# Editing a minibinder against an alphaproteobacterial plasmid stabilization protein

The target was a plasmid stabilization system protein from Alphaproteobacteria.

Target sequence: MKRPVVWAADATRDALNILSHIAEDDPDVAERIVDLIKAAGTSLGEIPTGRPGPVSGTFEKSLAPLPWILCYAVDDVPDEQRILILRVIHTARSWPKDAWPEQT

Starting binder: QLSKKKKKKRRKNRLLKRVLRSLMGEAFRQVFGEEEEEEEEEEEEELENFDFEEFYNKVAKVNRRLTRRFYRRRRQ

This is the structural model for those sequences.
């Protein structure tokens, strides 16, 4: 791992909301998805492969075939860059985005 | 049945705790210390009475401090 990856509280809340719903139906699936989401975030520290996001200074990494996008920023720290994962966005709920409990 | 429902709730709460530890690990360690790494597989009753929002808020408060620079600028 080249760059530390840090998850913002909002991104963690996004993930928790997603996983809480999945775990109600299938806890085994929820556990596997946790691992996949964590691994995807970690890989951004090695190679930040996202495209520019809708907010200046942010980027989006699709988690296809999973229906989520990681929104992140690169923290320009003098000694070492960090990946800050800002949000986890569910692509299947693309419009309107207020279909689940998220902070604005 | 109640027994089955309680097992499901405990399993979900254990998963949510693991997610917090996995994603906000630095903040988690500052709040609970390194001894928490030996597992928090407490008695099953503890997991049933788990106040997840309080747990999350404690870790998130520290995590926001650690990420304040980007979090505030990003959220404006």
């Amino acid at each position: 791992m080249k760059r530390p990856v840090v998850w913002a509280a909002d991104a963690t809340r996004d993930a928790l909301n997603i996983l809480s719903h999945i775990a109600e139906d299938d806890p085994d699936v929820a556990e596997r998805i946790v691992d996949l989401i964590k691994a995807a975030g970690t890989s951004l520290g090695e190679i930040p492969t996202g495209r520019p996001g809708p907010v200046s200074g942010t980027f989006e990494k699709s988690l296809a075939p999973l229906p989520w996008i990681l929104c992140y920023a690169v923290d320009d720290v003098p000694d070492e860059q960090r990946i800050l994962i800002l949000r986890v966005i569910h692509t299947a709920r693309s419009w309107p985005k207020d279909a689940w409990p998220e902070q604005t | 049945q109640l027994s089955k429902k309680k097992k499901k709730k405990r399993r979900k709460n254990r998963l949510l705790k693991r997610v917090l530890r996995s994603l906000m690990g630095e903040a988690f360690r500052q709040v609970f210390g390194e001894e928490e790494e030996e597992e928090e597989e407490e008695e099953e009753e503890e997991l049933e009475n788990f106040d997840f929002e309080e747990f999350y808020n404690k870790v998130a408060k520290v995590n926001r401090r650690l990420t304040r620079r980007f979090y505030r600028r990003r959220r404006q």

All structures and binding effects described here were predicted by computation, not measured at the bench.

## Mutant 1

Changing binder phenylalanine 52 to proline and asparagine 63 to histidine gave a predicted gain, and both edits were carried forward. His63 kept the hydrogen bond to the backbone of target Trp7 and added packing against target Ala9, while binder Arg64 gained a salt bridge to target Asp10. Pro52 gave up the phenylalanine's contact with target Leu16. Neither edit could be credited alone.

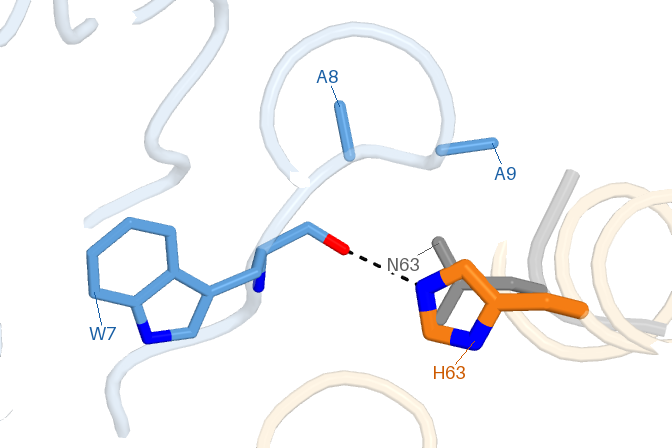
Asparagine 63 to histidine beside target Trp7, Ala8 and Ala9, with the old side chain gray, the new one orange and target residues blue. These views use one predicted model apiece and draw its polar contacts as dashes; the text follows the consensus of the predictions, so the two can differ.

## Mutant 2

With leucine 16 to aspartate and arginine 69 to aspartate, the binder heavily underperformed the best design so far in silico. It could not be placed reliably on the target. Binder Leu16 had rested against target Leu16, Leu19 and Ser20, and burying a carboxylate there probably cost more than removing the repulsion between binder Arg69 and target Arg82 could repay.

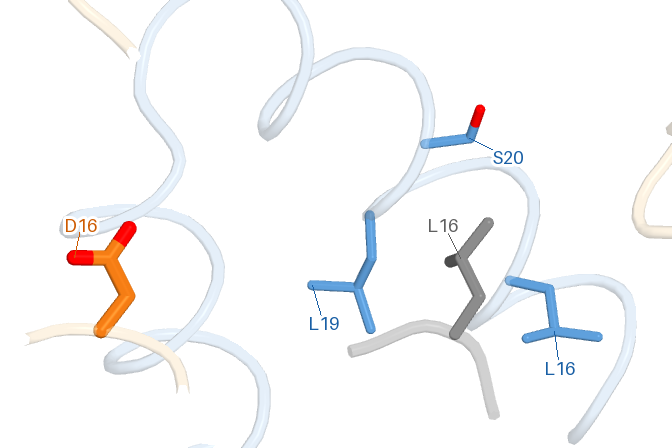
Leucine 16 to aspartate, overlaid on the earlier pose near target Leu16, Leu19 and Ser20.

## Mutant 3

Leucine 16 to tryptophan with valine 19 to isoleucine produced a predicted loss. Binder Trp16 still touched target Leu16 and hydrogen-bonded to target Ser20, but the contact with target Leu19 passed to binder Ile19. Binder Lys12 came away from target Ala23, so the added bulk may have disturbed the seating of the first helix.

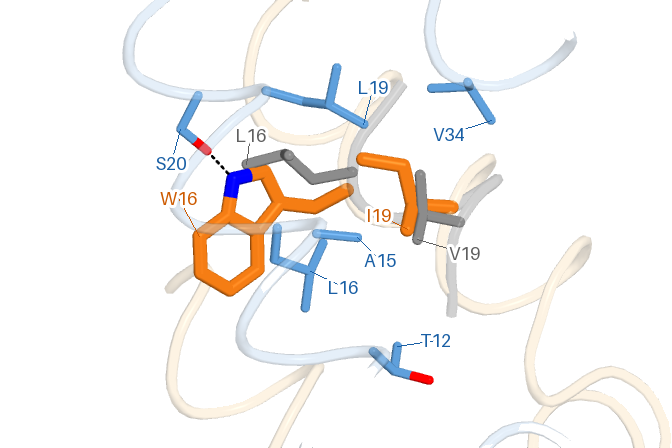
Leucine 16 to tryptophan and valine 19 to isoleucine, facing target Leu16, Leu19, Ser20 and Val34.

## Mutant 4

The binder carrying leucine 15 to phenylalanine and tyrosine 71 to glutamine underperformed in silico. Phe15 kept leucine's contacts with target Ala30, Glu31 and Val34 and also reached target Leu19 and Ala23. However, binder Arg11 lost its salt bridges to target Asp28 and Glu31, and Gln71 let go of target Leu84. These losses apparently outweighed the extra packing.

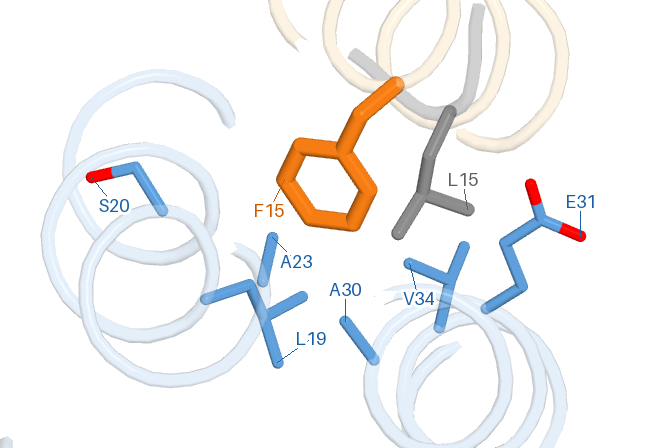
Leucine 15 to phenylalanine among target Leu19, Ala23, Ala30, Glu31 and Val34.

## Mutant 5

A large predicted loss followed leucine 20 to histidine and histidine 63 to tyrosine. Binder Leu20 had lain against target Leu16, and His63 against target Trp7 and Ala9. A polar ring at the first site or a larger one at the second could have been responsible, but the modelled complex was too uncertain to tell.

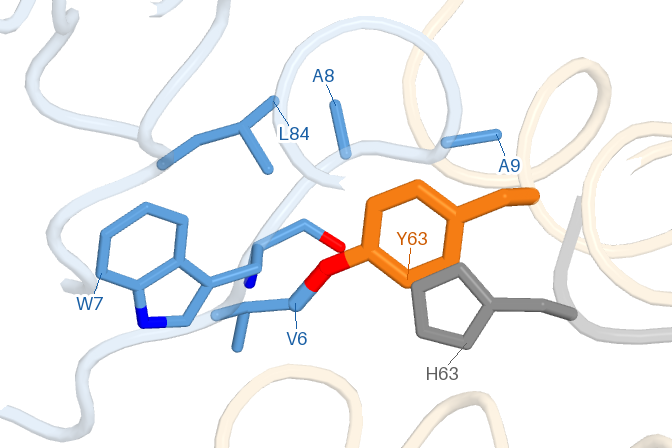
Histidine 63 to tyrosine near target Val6, Trp7, Ala9 and Leu84.

## Mutant 6

Valine 19 to serine plus leucine 20 to methionine underperformed by a wide margin in silico. Binder Val19 had packed against target Leu16 and Val34, which the small, polar serine only grazed. Met20 preserved leucine's contact with target Leu16, making weaker hydrophobic packing at binder position 19 the likelier cause.

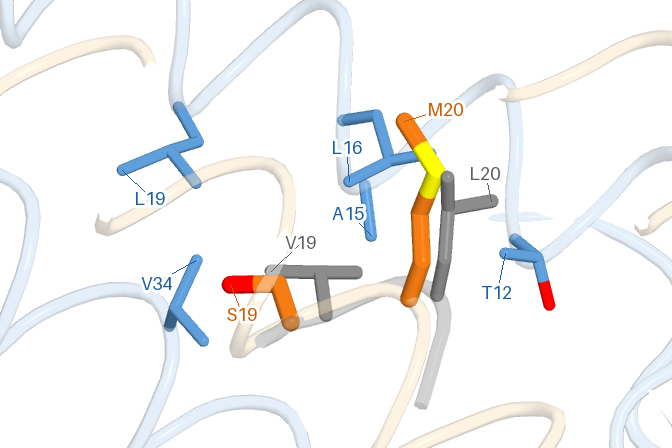
Valine 19 to serine and leucine 20 to methionine, opposite target Leu16, Leu19 and Val34.

## Mutant 7

Editing alanine 60 to tyrosine and arginine 74 to lysine brought a steep predicted loss. Binder Tyr60 pressed against target Ala9, which alanine had only brushed, while binder Arg64 lost both target Ala9 and Asp10. The ring may have crowded its neighbor out. Neither side chain at binder position 74 held a steady contact.

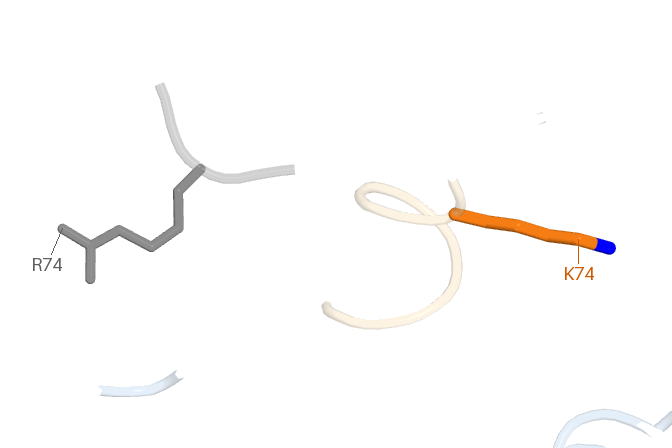
Arginine 74 to lysine, with the old binder overlaid on the new pose and no target residue close enough to draw.

## Mutant 8

Leucine 16 to serine together with methionine 24 to glutamine underperformed severely in silico. No dependable pose emerged. Both edits put polar groups where the binder had offered hydrophobic ones: its Leu16 against target Leu16 and Leu19, its Met24 against target Ala9 and Thr12. Losing that cover plausibly explained the result.

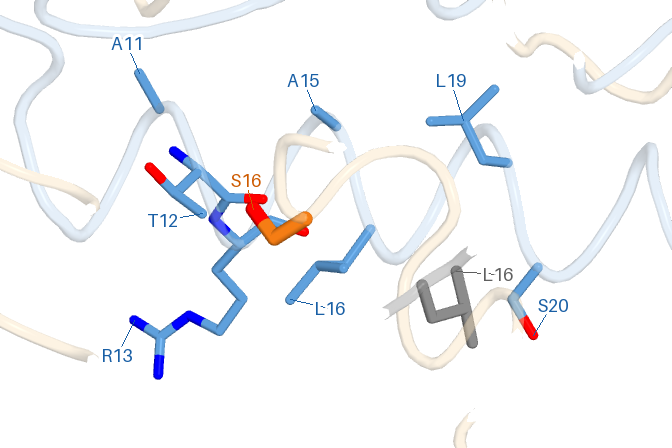
Leucine 16 to serine, overlaid on the earlier pose beside target Leu16, Leu19 and Ser20.

## Mutant 9

Arginine 11 to alanine, arginine 64 to methionine and tyrosine 71 to glutamine added up to a predicted loss. Removing the binder's arginines erased salt bridges to target Asp28, Glu31 and Asp10, although Met64 still met target Ala9. Gln71 merely skimmed target Leu84. Lost charge pairing and lost ring packing could both have contributed.

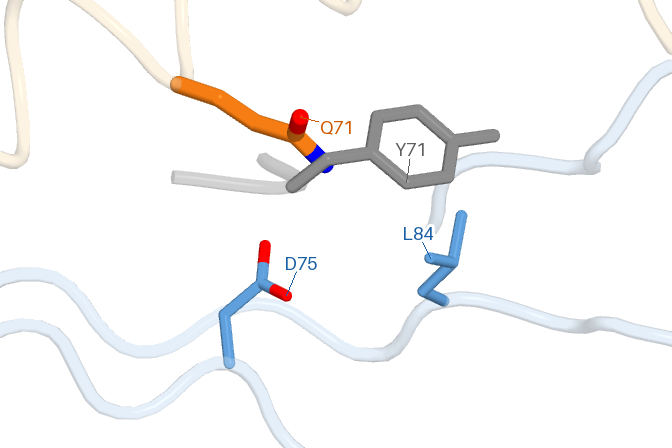
Tyrosine 71 to glutamine near target Asp75 and Leu84, with the old binder overlaid on the new pose.

## Mutant 10

With arginine 11 to leucine and phenylalanine 70 to arginine, the binder roughly matched the best design so far in silico, and the edits were not kept. Leu11 stayed on target Pro27 without the salt bridges, and Arg70 lost phenylalanine's packing against target Val6 and Arg82. A new bridge from binder Arg18 to target Glu31 may have compensated.

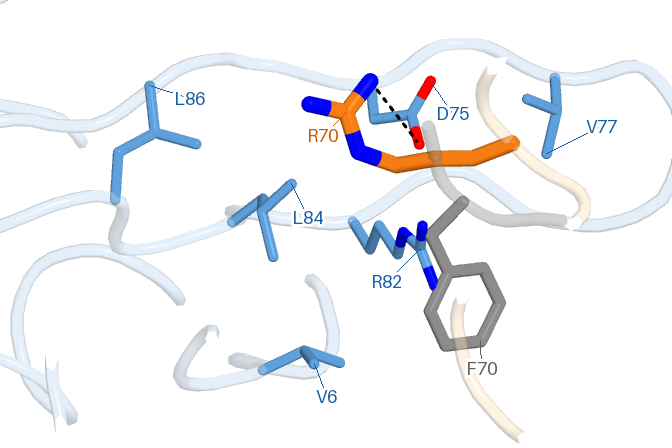
Phenylalanine 70 to arginine among target Val6, Val77, Arg82 and Leu84.

## Mutant 11

Pairing leucine 15 to phenylalanine with methionine 24 to valine led to a large predicted loss. As in mutant 4, binder Phe15 spread onto target Leu19 and Ala23 while binder Arg11 lost target Glu31. The shorter Val24 retained target Thr12 but no longer reached target Ala9, suggesting that methionine's length was useful.

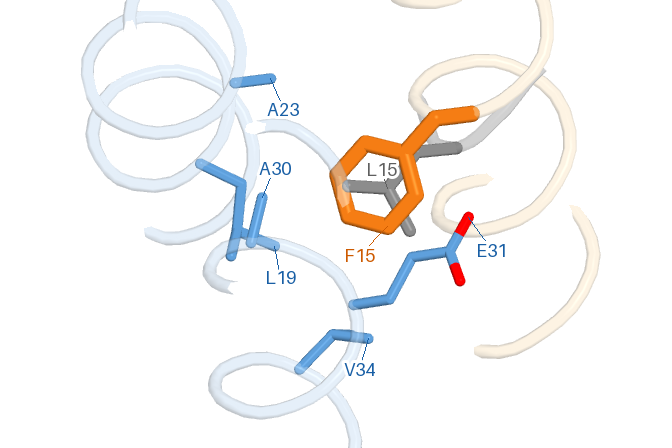
Leucine 15 to phenylalanine against target Leu19, Ala23, Ala30, Glu31 and Val34.

## Mutant 12

The combination of leucine 23 to tyrosine and tyrosine 56 to aspartate greatly underperformed in silico. Its placement on the target was unreliable. Binder Tyr56 had hydrogen-bonded to the backbone of target Ala9 and covered target Thr12, Arg13 and Leu16, a span aspartate could hardly match. Binder Tyr23 may also have been too large for leucine's place against target Trp7 and Thr12.

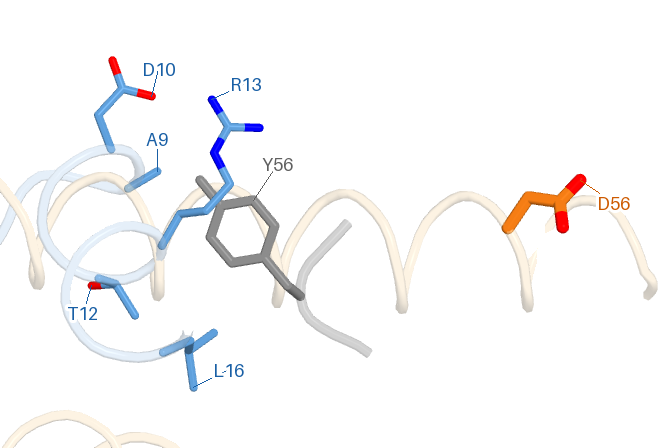
Tyrosine 56 to aspartate, overlaid on the earlier pose near target Ala9, Thr12, Arg13 and Leu16.

## Mutant 13

Serine 22 to aspartate, glutamine 30 to glutamate and histidine 63 to asparagine left the prediction essentially unchanged and were not retained. Binder Asp22 replaced a hydrogen bond to target Lys38 with a salt bridge, and binder position 30 stayed out of contact. Asn63 held the backbone of target Trp7 but lost target Ala9. Small opposing effects may have cancelled.

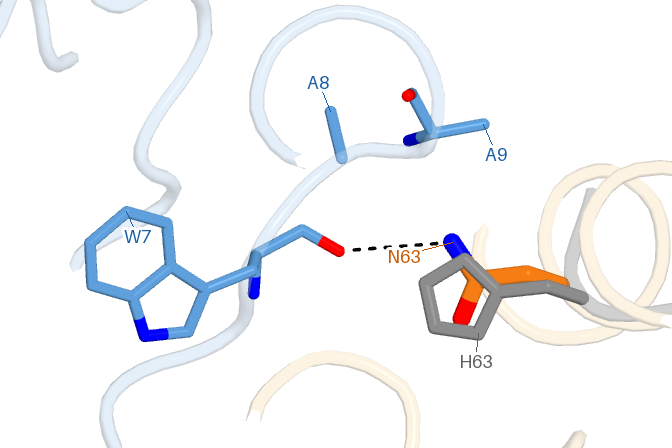
Histidine 63 to asparagine beside target Trp7, Ala8 and Ala9.

## Mutant 14

For serine 22 to tryptophan with tyrosine 56 to tryptophan, the predicted loss was large. Both new binder rings preserved the old packing, but the hydrogen bonds from Ser22 to target Lys38 and from Tyr56 to the backbone of target Ala9 disappeared. Packing alone seemed insufficient at one or both sites.

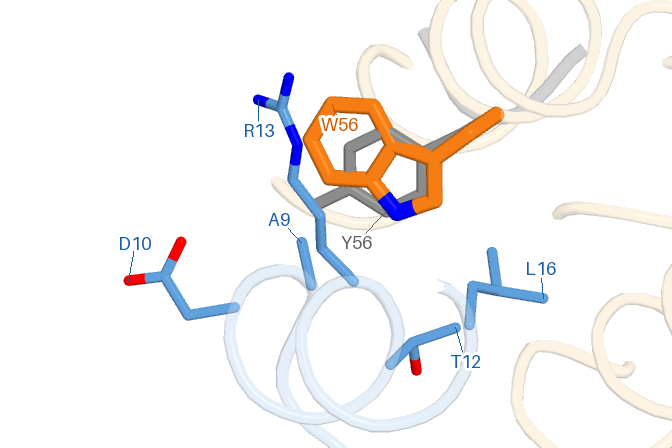
Tyrosine 56 to tryptophan over target Ala9, Thr12, Arg13 and Leu16.

## Mutant 15

Lysine 12 to threonine and arginine 64 to lysine came out about level in silico, so the best design so far stood. Binder Thr12 and Lys64 still touched target Ala23 and Ala9, respectively, but the salt bridges to target Glu24 and Asp10 were gone. Those pairs appeared dispensable, perhaps because water competes well for such charges.

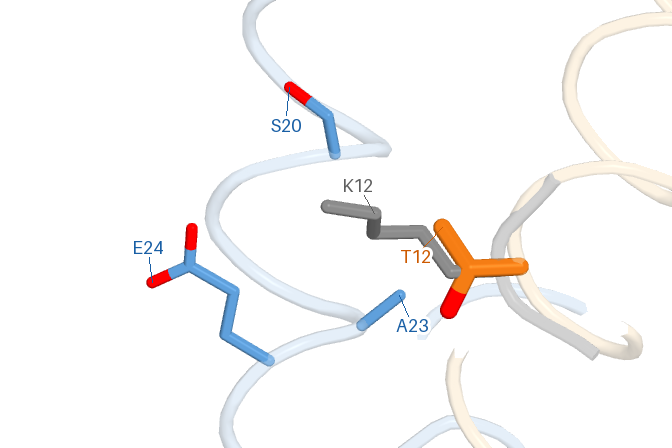
Lysine 12 to threonine near target Ser20, Ala23 and Glu24.

## Mutant 16

Changing leucine 20 to tyrosine and arginine 64 to isoleucine caused a sharp predicted loss. The binder had no trustworthy pose. Its Leu20 had contacted target Leu16, and its Arg64 target Ala9 and Asp10. Since mutant 15 tolerated losing the Asp10 bridge, a poor fit of the bulky tyrosine or branched isoleucine seemed more likely.

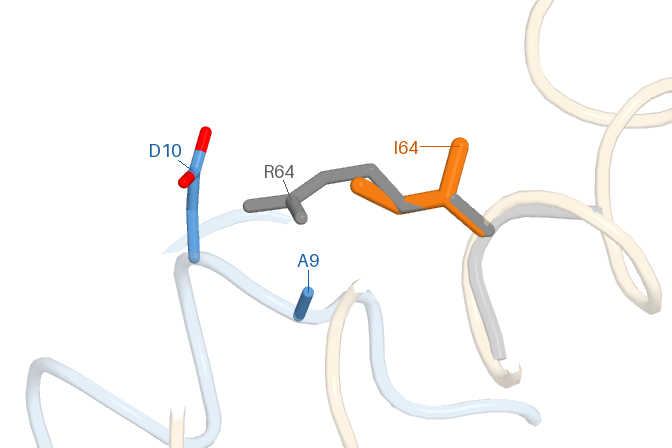
Arginine 64 to isoleucine beside target Ala9 and Asp10.

## Mutant 17

The binder with methionine 24 to tyrosine and tyrosine 71 to valine strongly underperformed in silico. Tyr24 kept methionine's contacts with target Ala9 and Thr12, but binder His63 and Arg64 both left that alanine, possibly displaced by the ring. Val71 lost the packing that tyrosine had made against target Leu84.

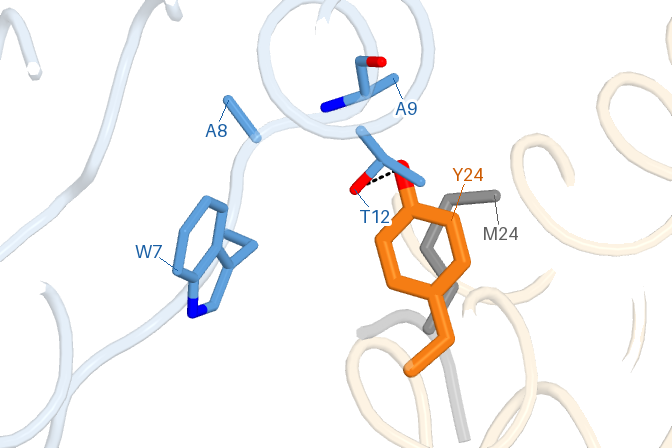
Methionine 24 to tyrosine near target Trp7, Ala8, Ala9 and Thr12.

## Mutant 18

Arginine 73 to lysine with arginine 74 to tyrosine outperformed the best design so far in silico, and both edits were kept. Neither binder arginine had engaged the target steadily. Now Lys73 formed a salt bridge with target Asp76, and Tyr74 lay across the target's strands at Ala73, Leu84 and Leu86, a nonpolar surface suited to a ring. Binder Tyr71 also gained hydrogen bonds to the backbone of target Val6 and Ala8, suggesting a better anchored tail.

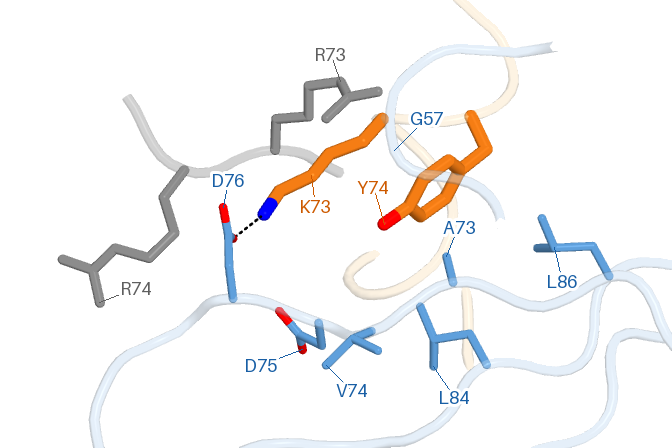
Arginine 73 to lysine and arginine 74 to tyrosine near target Ala73, Asp76, Leu84 and Leu86, with the old binder overlaid on the new pose.

## Mutant 19

Serine 22 to aspartate, alanine 60 to serine and tyrosine 71 to phenylalanine yielded a predicted gain over mutant 18 and were adopted. Binder Asp22 again paired with target Lys38, while Ser60, like alanine, hardly reached target Ala9. Phe71 shed tyrosine's hydrogen bonds to the target backbone yet stayed against target Val6, Ala8, Leu84 and Leu86, so the ring apparently sufficed. The contacts did not establish which edit drove the gain.

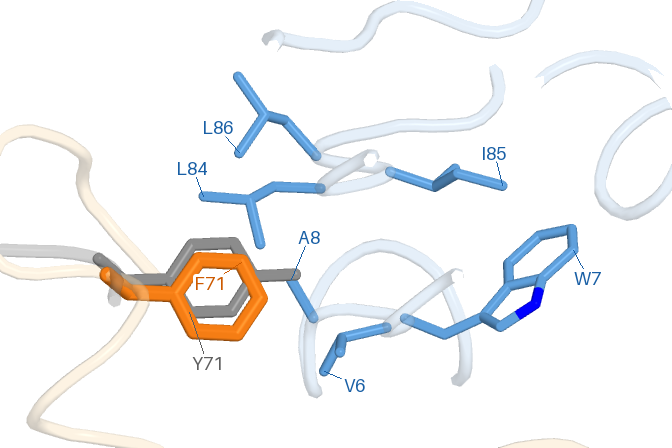
Tyrosine 71 to phenylalanine among target Val6, Ala8, Leu84 and Leu86.

## The final design

Mutant 19 was the best overall and far outperformed the starting binder in silico. It combined the edits of mutants 1, 18 and 19, and its interface was predicted with confidence.

Final binder: QLSKKKKKKRRKNRLLKRVLRDLMGEAFRQVFGEEEEEEEEEEEEELENFDPEEFYNKVSKVHRRLTRRFFRKYRQ

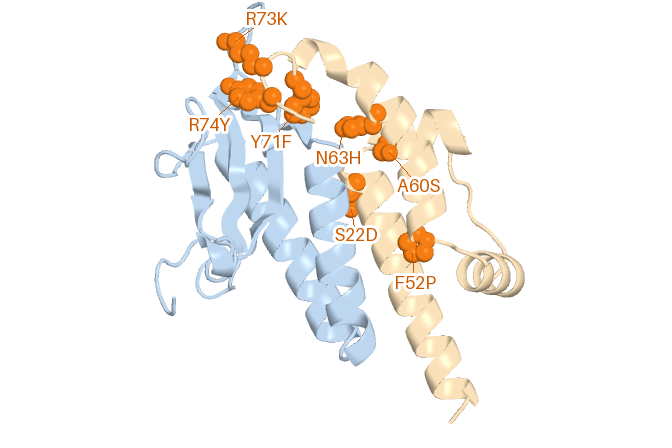
The final complex, with the target pale blue, the binder pale orange and side chains that differ from the start as orange spheres.

## What this target wants from a binder

The predictions favored medium-sized hydrophobic side chains along the target's helices: binder Leu15, Leu16, Val19 and Leu20 over target Leu16, Leu19 and Val34, and binder Leu23 and Met24 around target Trp7, Ala9 and Thr12. Every mutant placing a polar or aromatic residue at these positions underperformed, though each carried another edit too.

Around target Ala9, they favored binder Tyr56 and His63 hydrogen-bonding to the target backbone, with a small residue at binder position 60. Aromatic rings at binder positions 71 and 74 suited the strand surface at target Leu84 and Leu86.

Complementary charges completed the modelled interface, with binder Arg11 meeting target Asp28 and Glu31 and binder Asp22 meeting target Lys38, although some salt bridges could go at little predicted cost. The predictions argued against burying polar groups on the hydrophobic patch, crowding target Ala9, replacing binder Tyr56 or removing the ring at binder position 71.